# Nanobody variants against a fungal cyclin-domain protein

The target is a cyclin-domain-containing protein from Agaricomycetes.

Target sequence: MESATSQRVELPFAFEEADMEHLVNLIADMLERLMAHNDRVPLLPESLTRFHSRSAPAISVLDYLKRIVQYTSAEKSVMLITLYYIDQICACMPLFVLSSLTCHRFIIASITVSSKFHCDAFCTNSRYARVGGISIHELNMLEREFLKALDWRLRCTRDILQDYYINLVRTFSKGTYALPDLSSDSSMGFSSDEESDGEDITMASRPSSPFRDGAVPGVLVSRRPSALVDTSSIPQEARRPTIEQNMAFAELRNTHHAADPDRR

Starting nanobody, numbered sequentially rather than by an antibody scheme: EVQLVESGGGLVQPGGSLRLSCAASGFIVSGYLMSWVRQAPGKGLEWIGRIDLSGNVAYNPSLKSLVTISRDNSKNTLYLQMNSLRAEDTATYYCARHALLDADDPDIWGQGTTVTVSS

Predicted complex (target, then binder):
Amino acid sequence: MESATSQRVELPFAFEEADMEHLVNLIADMLERLMAHNDRVPLLPESLTRFHSRSAPAISVLDYLKRIVQYTSAEKSVMLITLYYIDQICACMPLFVLSSLTCHRFIIASITVSSKFHCDAFCTNSRYARVGGISIHELNMLEREFLKALDWRLRCTRDILQDYYINLVRTFSKGTYALPDLSSDSSMGFSSDEESDGEDITMASRPSSPFRDGAVPGVLVSRRPSALVDTSSIPQEARRPTIEQNMAFAELRNTHHAADPDRR
Amino acid sequence: EVQLVESGGGLVQPGGSLRLSCAASGFIVSGYLMSWVRQAPGKGLEWIGRIDLSGNVAYNPSLKSLVTISRDNSKNTLYLQMNSLRAEDTATYYCARHALLDADDPDIWGQGTTVTVSS
Repeated sequence: MESATSQRVELPFAFEEADMEHLVNLIADMLERLMAHNDRVPLLPESLTRFHSRSAPAISVLDYLKRIVQYTSAEKSVMLITLYYIDQICACMPLFVLSSLTCHRFIIASITVSSKFHCDAFCTNSRYARVGGISIHELNMLEREFLKALDWRLRCTRDILQDYYINLVRTFSKGTYALPDLSSDSSMGFSSDEESDGEDITMASRPSSPFRDGAVPGVLVSRRPSALVDTSSIPQEARRPTIEQNMAFAELRNTHHAADPDRR
Repeated sequence: EVQLVESGGGLVQPGGSLRLSCAASGFIVSGYLMSWVRQAPGKGLEWIGRIDLSGNVAYNPSLKSLVTISRDNSKNTLYLQMNSLRAEDTATYYCARHALLDADDPDIWGQGTTVTVSS
């Protein structure tokens, strides 16, 4: 019987050194707990936003974040800053609720906006939309709503992100992560990453690209496939739902809802 | 480019068994909610079941004892196992992919594969 913690994973103190896989697990855990709490809040008509889905997406927040990292090369700071933006929006929009109905669209909007504002390399909106599972038109609307909700205040310091990271590790629900032990010295206690470091340095480790152009030196951001690829790139036949198929699924969804106990 | 192709249909005797396959291309099948649906001749569509991204399956209660849905991620393929087939199971069987963020809405369907159960 090994009594303890042979399973614990020690994470580095600085968020920049943590593996992205671990960071994604930490962020997803916090978001899932927040959603679980907020899903109990009744949905009021005046609280509806462009971030709302008709029903909770089937993809988990964890898998959604993994998908975004895999296909957009999102940076660790961009992933963490989403939490900061949630707090900022909740502070100034009392009716805003991050729930299972709003989280996914909020995430892709946050990552799109923050990548463009804070990073030298970012994707086109067409790529963010495809990865996010929404149309480019919808992504463009979400970006505008996101910026409006933040009153265009996108600045965040490294120390703030470091504080979010430390809190995520300490509060992780499964107890599988730990921070390095501070050896014997309580006077070096440590959340030295407070926002005391300089005034208005926004993610200052790199110059932010100040505009939305896709002019990144990014081989990673592939252009859309050429529209003039000959017959060989055209799918033999696209399978689109017919009106009848969509109506049948609507009936099936209604049958699944009716299986919920006797909601009169 | 995104495509679902069903196969494995054919003629089978009552009481028999059959396994249908749905090969996906252009996307990773485990990244989406996927369904099997059937349509008997002259009838409307009937939902059989769905498999979610984690592999959990929900079935139409009237078919639950007769069918099994599974997924092989290494082959990017969805399966429908059907047992104790009856004449009323004669139908065209489709697989469908649901939209990523609007999971109630199928966005891609296969052409279907026909199963005929006849004595």

All structures and outcomes here come from computer models of the complex and its interface, not from measurements.

## CDR1 and the CDR3 loop

The binder's Leu33, in CDR1, rests against target Ala58. Before I put L33F on the order sheet, is it predicted to hurt binding?

Result: Yes, predicted binding suffers. The variant has no reliable pose, but an aromatic ring may be too bulky for this spot.

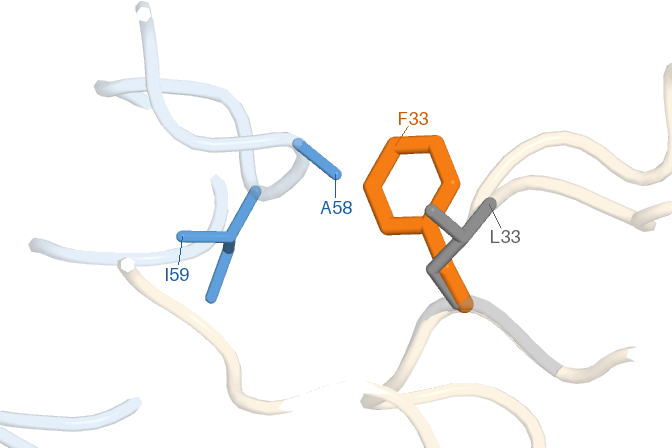
L33F near target Ala58 and Ile59, with the old side chain gray, the new one orange and target residues blue. The close-ups each come from a single predicted structure, whose polar contacts are dashed; the description keeps to bonds found in a majority of the models.

The binder's Ser35, also in CDR1, just grazes target Phe249. If S35M were the only difference from the parent sequence, would binding remain the same?

Result: No, it is predicted to fall sharply. The model cannot place the variant with confidence, perhaps because methionine needs much more room than serine.

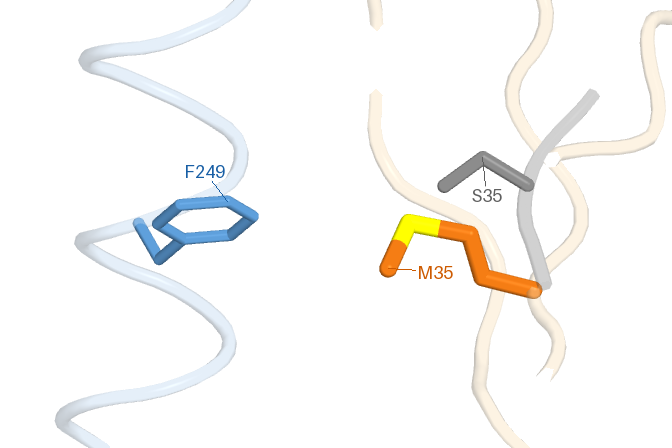
S35M with target Phe249.

In CDR3, the binder's Asp104 hydrogen-bonds to target Ser55 and lies against target Arg253, forming a salt bridge. Is the D104Y variant a poorer binder than the parent sequence?

Result: Yes, it is modelled as a poorer binder. Its contacts are uncertain, although trading a compact acid for a large neutral ring would remove the salt bridge and might crowd the loop.

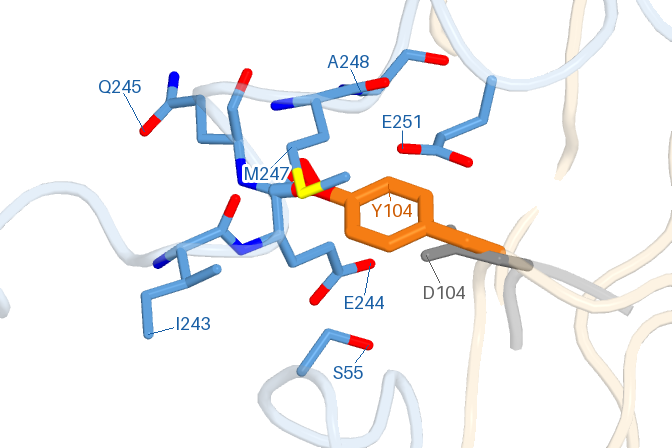
D104Y with target residues including Ser55, Gln245 and Ala248.

## CDR2 and its neighbouring loops

The binder's Val57, in CDR2, makes no consistent contact with the target. What does V57T do to affinity?

Result: It greatly raises predicted affinity, and this variant becomes the parent sequence. Thr57 has no consistent target contact either, but the pose shifts. Binder Leu100 gains a backbone-to-backbone hydrogen bond with target Ala58, while target Ser53 now bonds to the backbone of binder Leu101 and touches binder Asp102. Binder Leu101 leaves target Pro57, and binder Asp104 loses its side-chain bond to target Ser55. The benefit seems indirect, and the contacts do not reveal how a hydroxyl at position 57 brings it about.

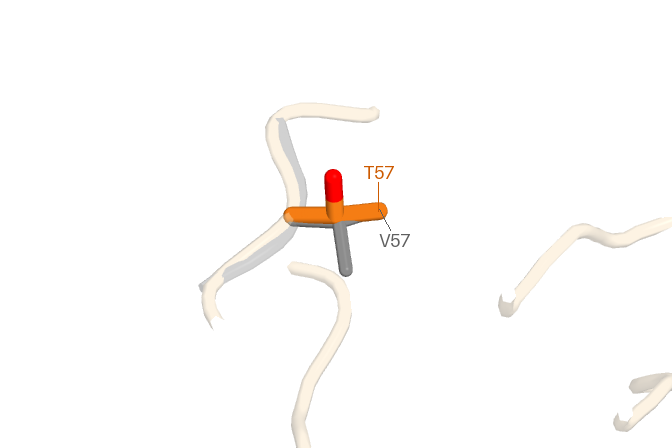
V57T, with no target residue close enough to draw.

The binder's His98, in CDR3, touches target Phe249 in the starting design but has no regular partner in the current pose. Would H98V be a step backward?

Result: Yes, computed binding worsens greatly, and no dependable pose emerges. Target contacts do not explain this; the histidine may help shape CDR3.

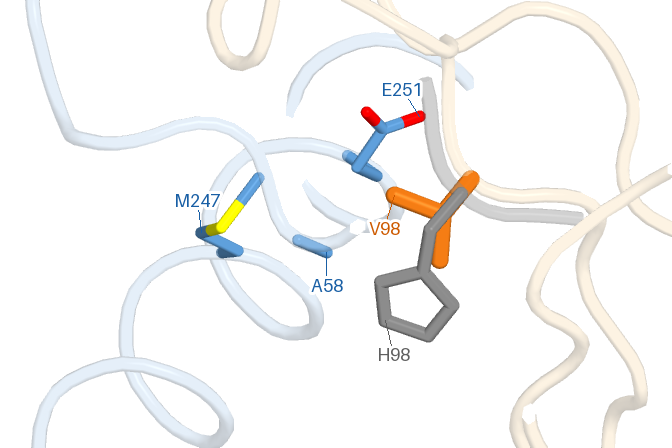
H98V with target Ala58, Met247 and Glu251.

The binder's Asp104 now touches target Ser55 and hydrogen-bonds to it through its own backbone. Before I order D104W, should I expect it to hurt binding?

Result: Yes, binding suffers in the prediction. Trp104 keeps both Ser55 contacts and also reaches target Arg253, but the pose moves. As with tyrosine, extra bulk or lost charge may cost more than the ring contributes.

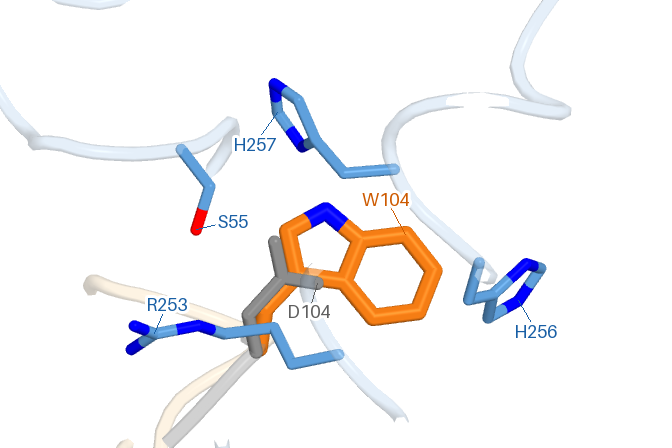
D104W with target Ser55, Arg253, His256 and His257.

The binder's Tyr32, in CDR1, hydrogen-bonds to Arg67 on a target helix. With Y32D as the only change to the parent sequence, would binding stay the same?

Result: No, it is expected to drop steeply, and the pose is uncertain. Aspartate could in principle pair with arginine, but it is probably too short to stand in for tyrosine here.

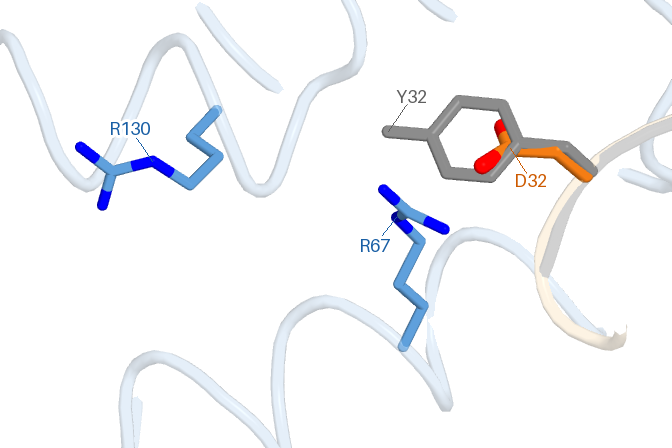
Y32D with target Arg67 and Arg130.

## The leucines of CDR3 and CDR2

The binder's Leu101 sits among target Tyr64, His104, Arg105 and Ile134, with its backbone bonded to target Ser53. Does L101H make a poorer binder than the parent sequence?

Result: Yes, a far poorer one by prediction, with no trustworthy placement. A flat, polar imidazole probably fills this largely helical pocket less well than leucine's branched hydrocarbon.

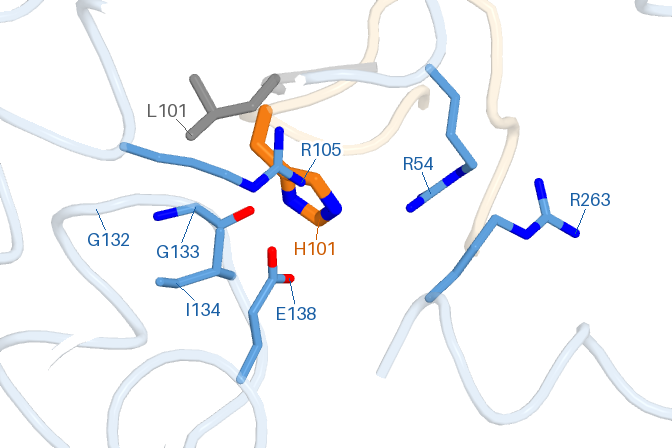
L101H with target residues including Arg105, Gly133 and Ile134.

L101K replaces the same binder leucine, nestled against target Tyr64 and its neighbours, with lysine. What does this do to affinity?

Result: It lowers predicted affinity severely. No convincing complex forms in the model, plausibly because burying a charge beside target Arg105 is costly. Both substitutions suggest that the pocket prefers a nonpolar occupant.

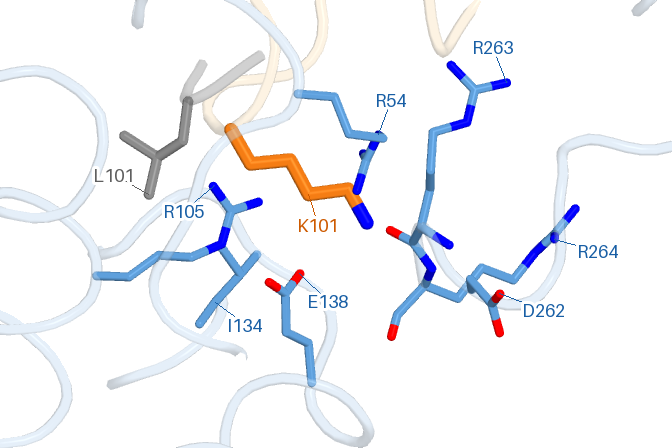
L101K with target residues including Arg105, Ile134 and Glu138.

In CDR2, the binder's Leu53 lies against target Ala58 and Ile59. Would L53K set this binder back?

Result: Yes, modelled binding is much worse. The new contacts cannot be assigned, but a charged lysine is probably a poor cover for these two nonpolar residues.

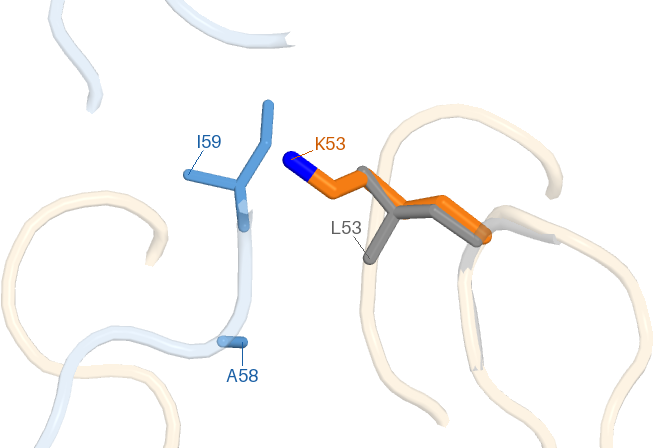
L53K with target Ala58 and Ile59.

## CDR3 along the target loop

The binder's Asp102 touches target Ser53, hydrogen-bonds to the backbone of target Arg54 and forms a salt bridge with target Arg105. Before D102E goes on the order sheet, does it hurt binding?

Result: Yes, computed binding suffers. Glu102 retains those interactions, packs against target Arg54 and adds a bond to the backbone of target Ser55, while binder Leu101 regains target Pro57. However, the pose shifts, and binder Leu100, Leu101 and Ala103 lose their backbone hydrogen bonds to target Ala58, Ser53 and Ala56, respectively. One extra methylene appears to push the two loops out of alignment, outweighing the local gains.

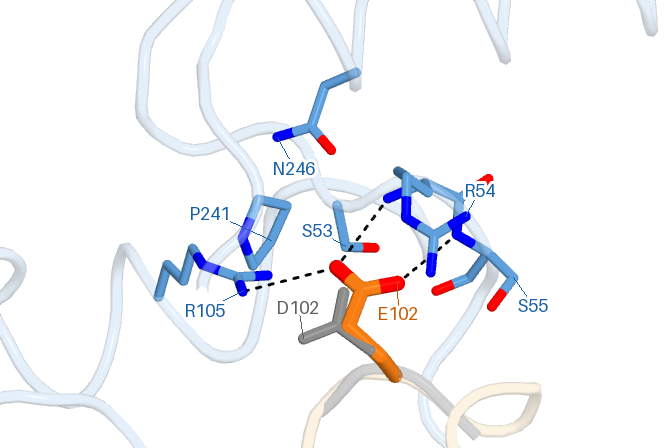
D102E with target residues including Ser53, Arg54, Ser55 and Arg105.

D102R reverses the charge of the binder aspartate that pairs with target Arg105. If nothing else in the parent sequence changed, would binding remain the same?

Result: No, a large decrease is predicted, and the model finds no secure pose. The long, positive side chain would probably repel target Arg105 and crowd the loop.

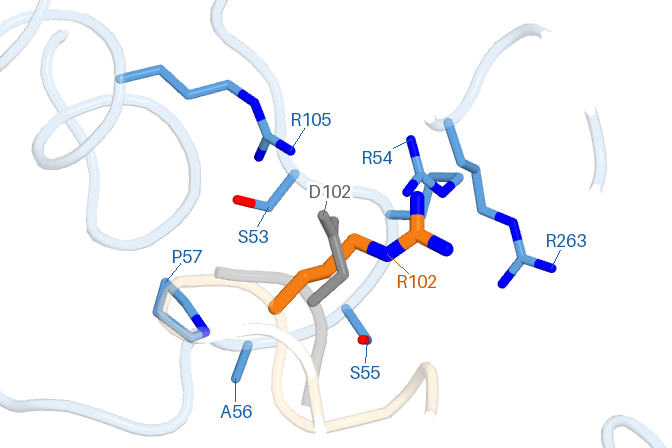
D102R with target residues including Ser53, Arg54 and Arg105.

The binder's Ala103 touches target Ala58, and its backbone bonds to target Ser55 and to the backbone of target Ala56. Is the A103H variant a poorer binder than the parent sequence?

Result: Yes, it is computed to be much poorer. In a shifted pose, His103 merely rests on target Ser55. Binder Leu101 regains target Pro57, but binder Leu100 loses its bond to target Ala58. Binder Asp102 loses its hold on target Ser53 and Arg54 and approaches the like-charged target Glu138. Alanine's small size probably lets the two backbones meet.

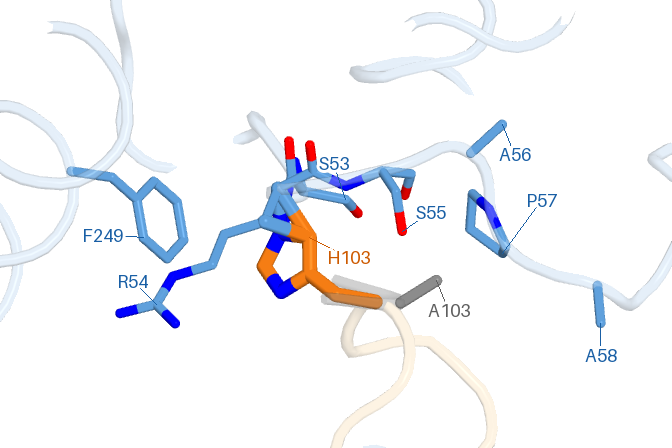
A103H with target Ser53 through Ala58 and Phe249.

D102Y puts an aromatic ring where the binder's aspartate engages target Ser53, Arg54 and Arg105. What happens to affinity?

Result: Predicted affinity falls a long way, with the pose left unresolved. Taken together, the three substitutions here suggest that the position needs both negative charge and short reach.

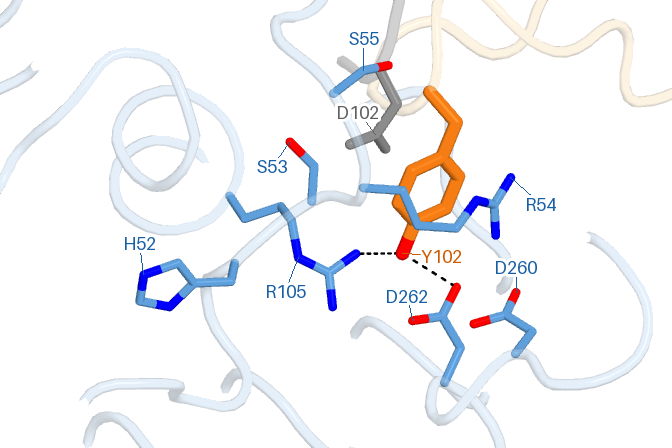
D102Y with target residues including Ser53, Arg54 and Arg105.

The binder's Asp104 lies against target Ser55 and bonds to it through the backbone. Would D104V be a step backward?

Result: Yes, a large one in the prediction, with no reliable pose to inspect. Valine branches close to the backbone and may distort the loop. All three replacements also remove the charge, so bulk alone is unlikely to explain the preference for aspartate.

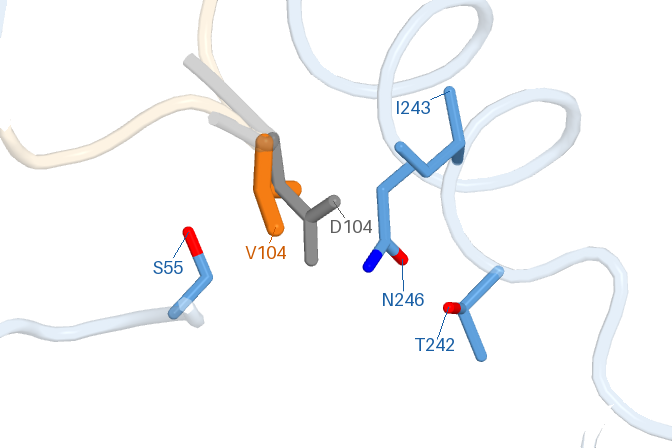
D104V with target Ser55, Thr242, Ile243 and Asn246.

## The edges of CDR2 and CDR1

The binder's Ser54, in CDR2, only brushes target Asp63. Before I order S54Y, is it likely to hurt binding?

Result: No, it is predicted to help, and it joins V57T in the parent sequence. Tyr54 hydrogen-bonds to target Asp63 and to both the side chain and backbone of target Ser60, although binder Leu33 loses contact with target Ala58. Tyrosine probably carries its hydroxyl across a gap that serine cannot span.

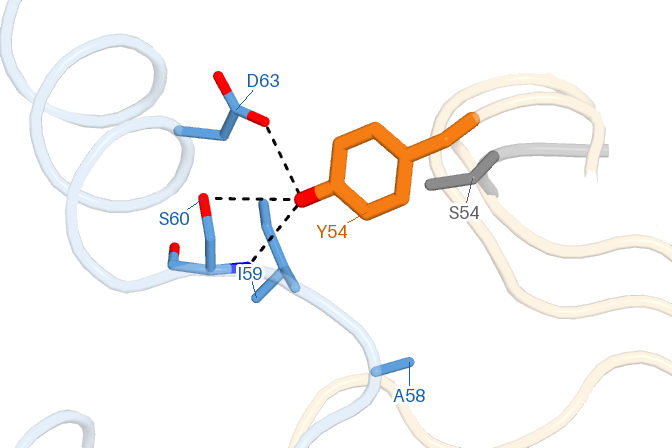
S54Y with target Ala58, Ile59, Ser60 and Asp63.

The binder's Gly26, in CDR1, has no lasting contact with the target. If G26H were the only difference from the parent sequence, would binding remain the same?

Result: Yes, predicted binding is about the same, and the substitution is not kept. The pose shifts, but His26 also finds no regular partner, probably because it lies outside the interface.

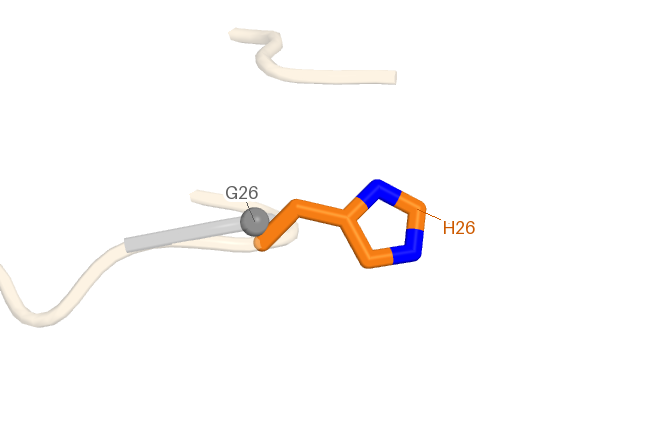
G26H, with no target residue close enough to draw.

## The whole interface

The best design is V57T/S54Y. It is predicted to bind far better than the starting nanobody, with moderate confidence in the modelled interface.

Final sequence: EVQLVESGGGLVQPGGSLRLSCAASGFIVSGYLMSWVRQAPGKGLEWIGRIDLYGNTAYNPSLKSLVTISRDNSKNTLYLQMNSLRAEDTATYYCARHALLDADDPDIWGQGTTVTVSS

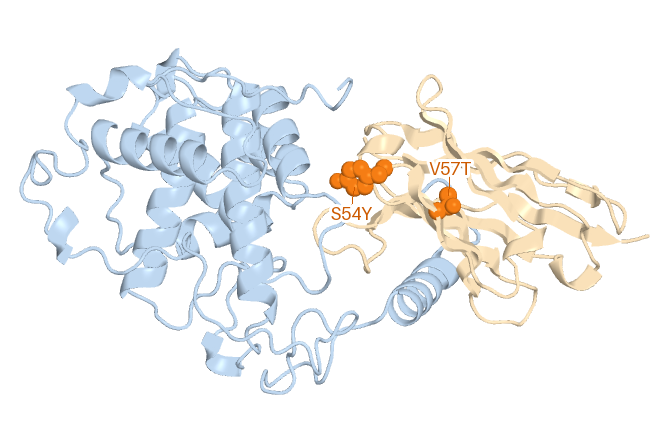
The final complex, with the target pale blue, the binder pale orange and the V57T/S54Y side chains as orange spheres.

What does this target want from a binder? The predictions favor a CDR3 that lies closely along the target loop from Ser53 to Ala58, held by backbone hydrogen bonds. On the binder, Leu100 and Leu101 supply nonpolar packing around target Tyr64, a short acid at 102 pairs with target Arg105, and a small residue at 103 appears to leave room for close approach. Aspartate fares best among the residues tried at 104, and binder Asp105 forms a salt bridge with target Arg54. Binder positions 100 and 105 are never varied, so their roles rest on contacts alone.

Around that core, the models favor a binder leucine at 53 against target Ala58 and Ile59, and tyrosines at 32 and 54 to reach target Arg67 and the Ser60 and Asp63 pair, respectively. They also prefer binder Thr57 and His98, even though neither consistently touches the target in the final design. They disfavor polar or charged replacements for binder Leu101, lysine at 53, larger side chains at 33, 35, 102 or 103, and new side-chain contacts that come at the expense of the backbone hydrogen bonds.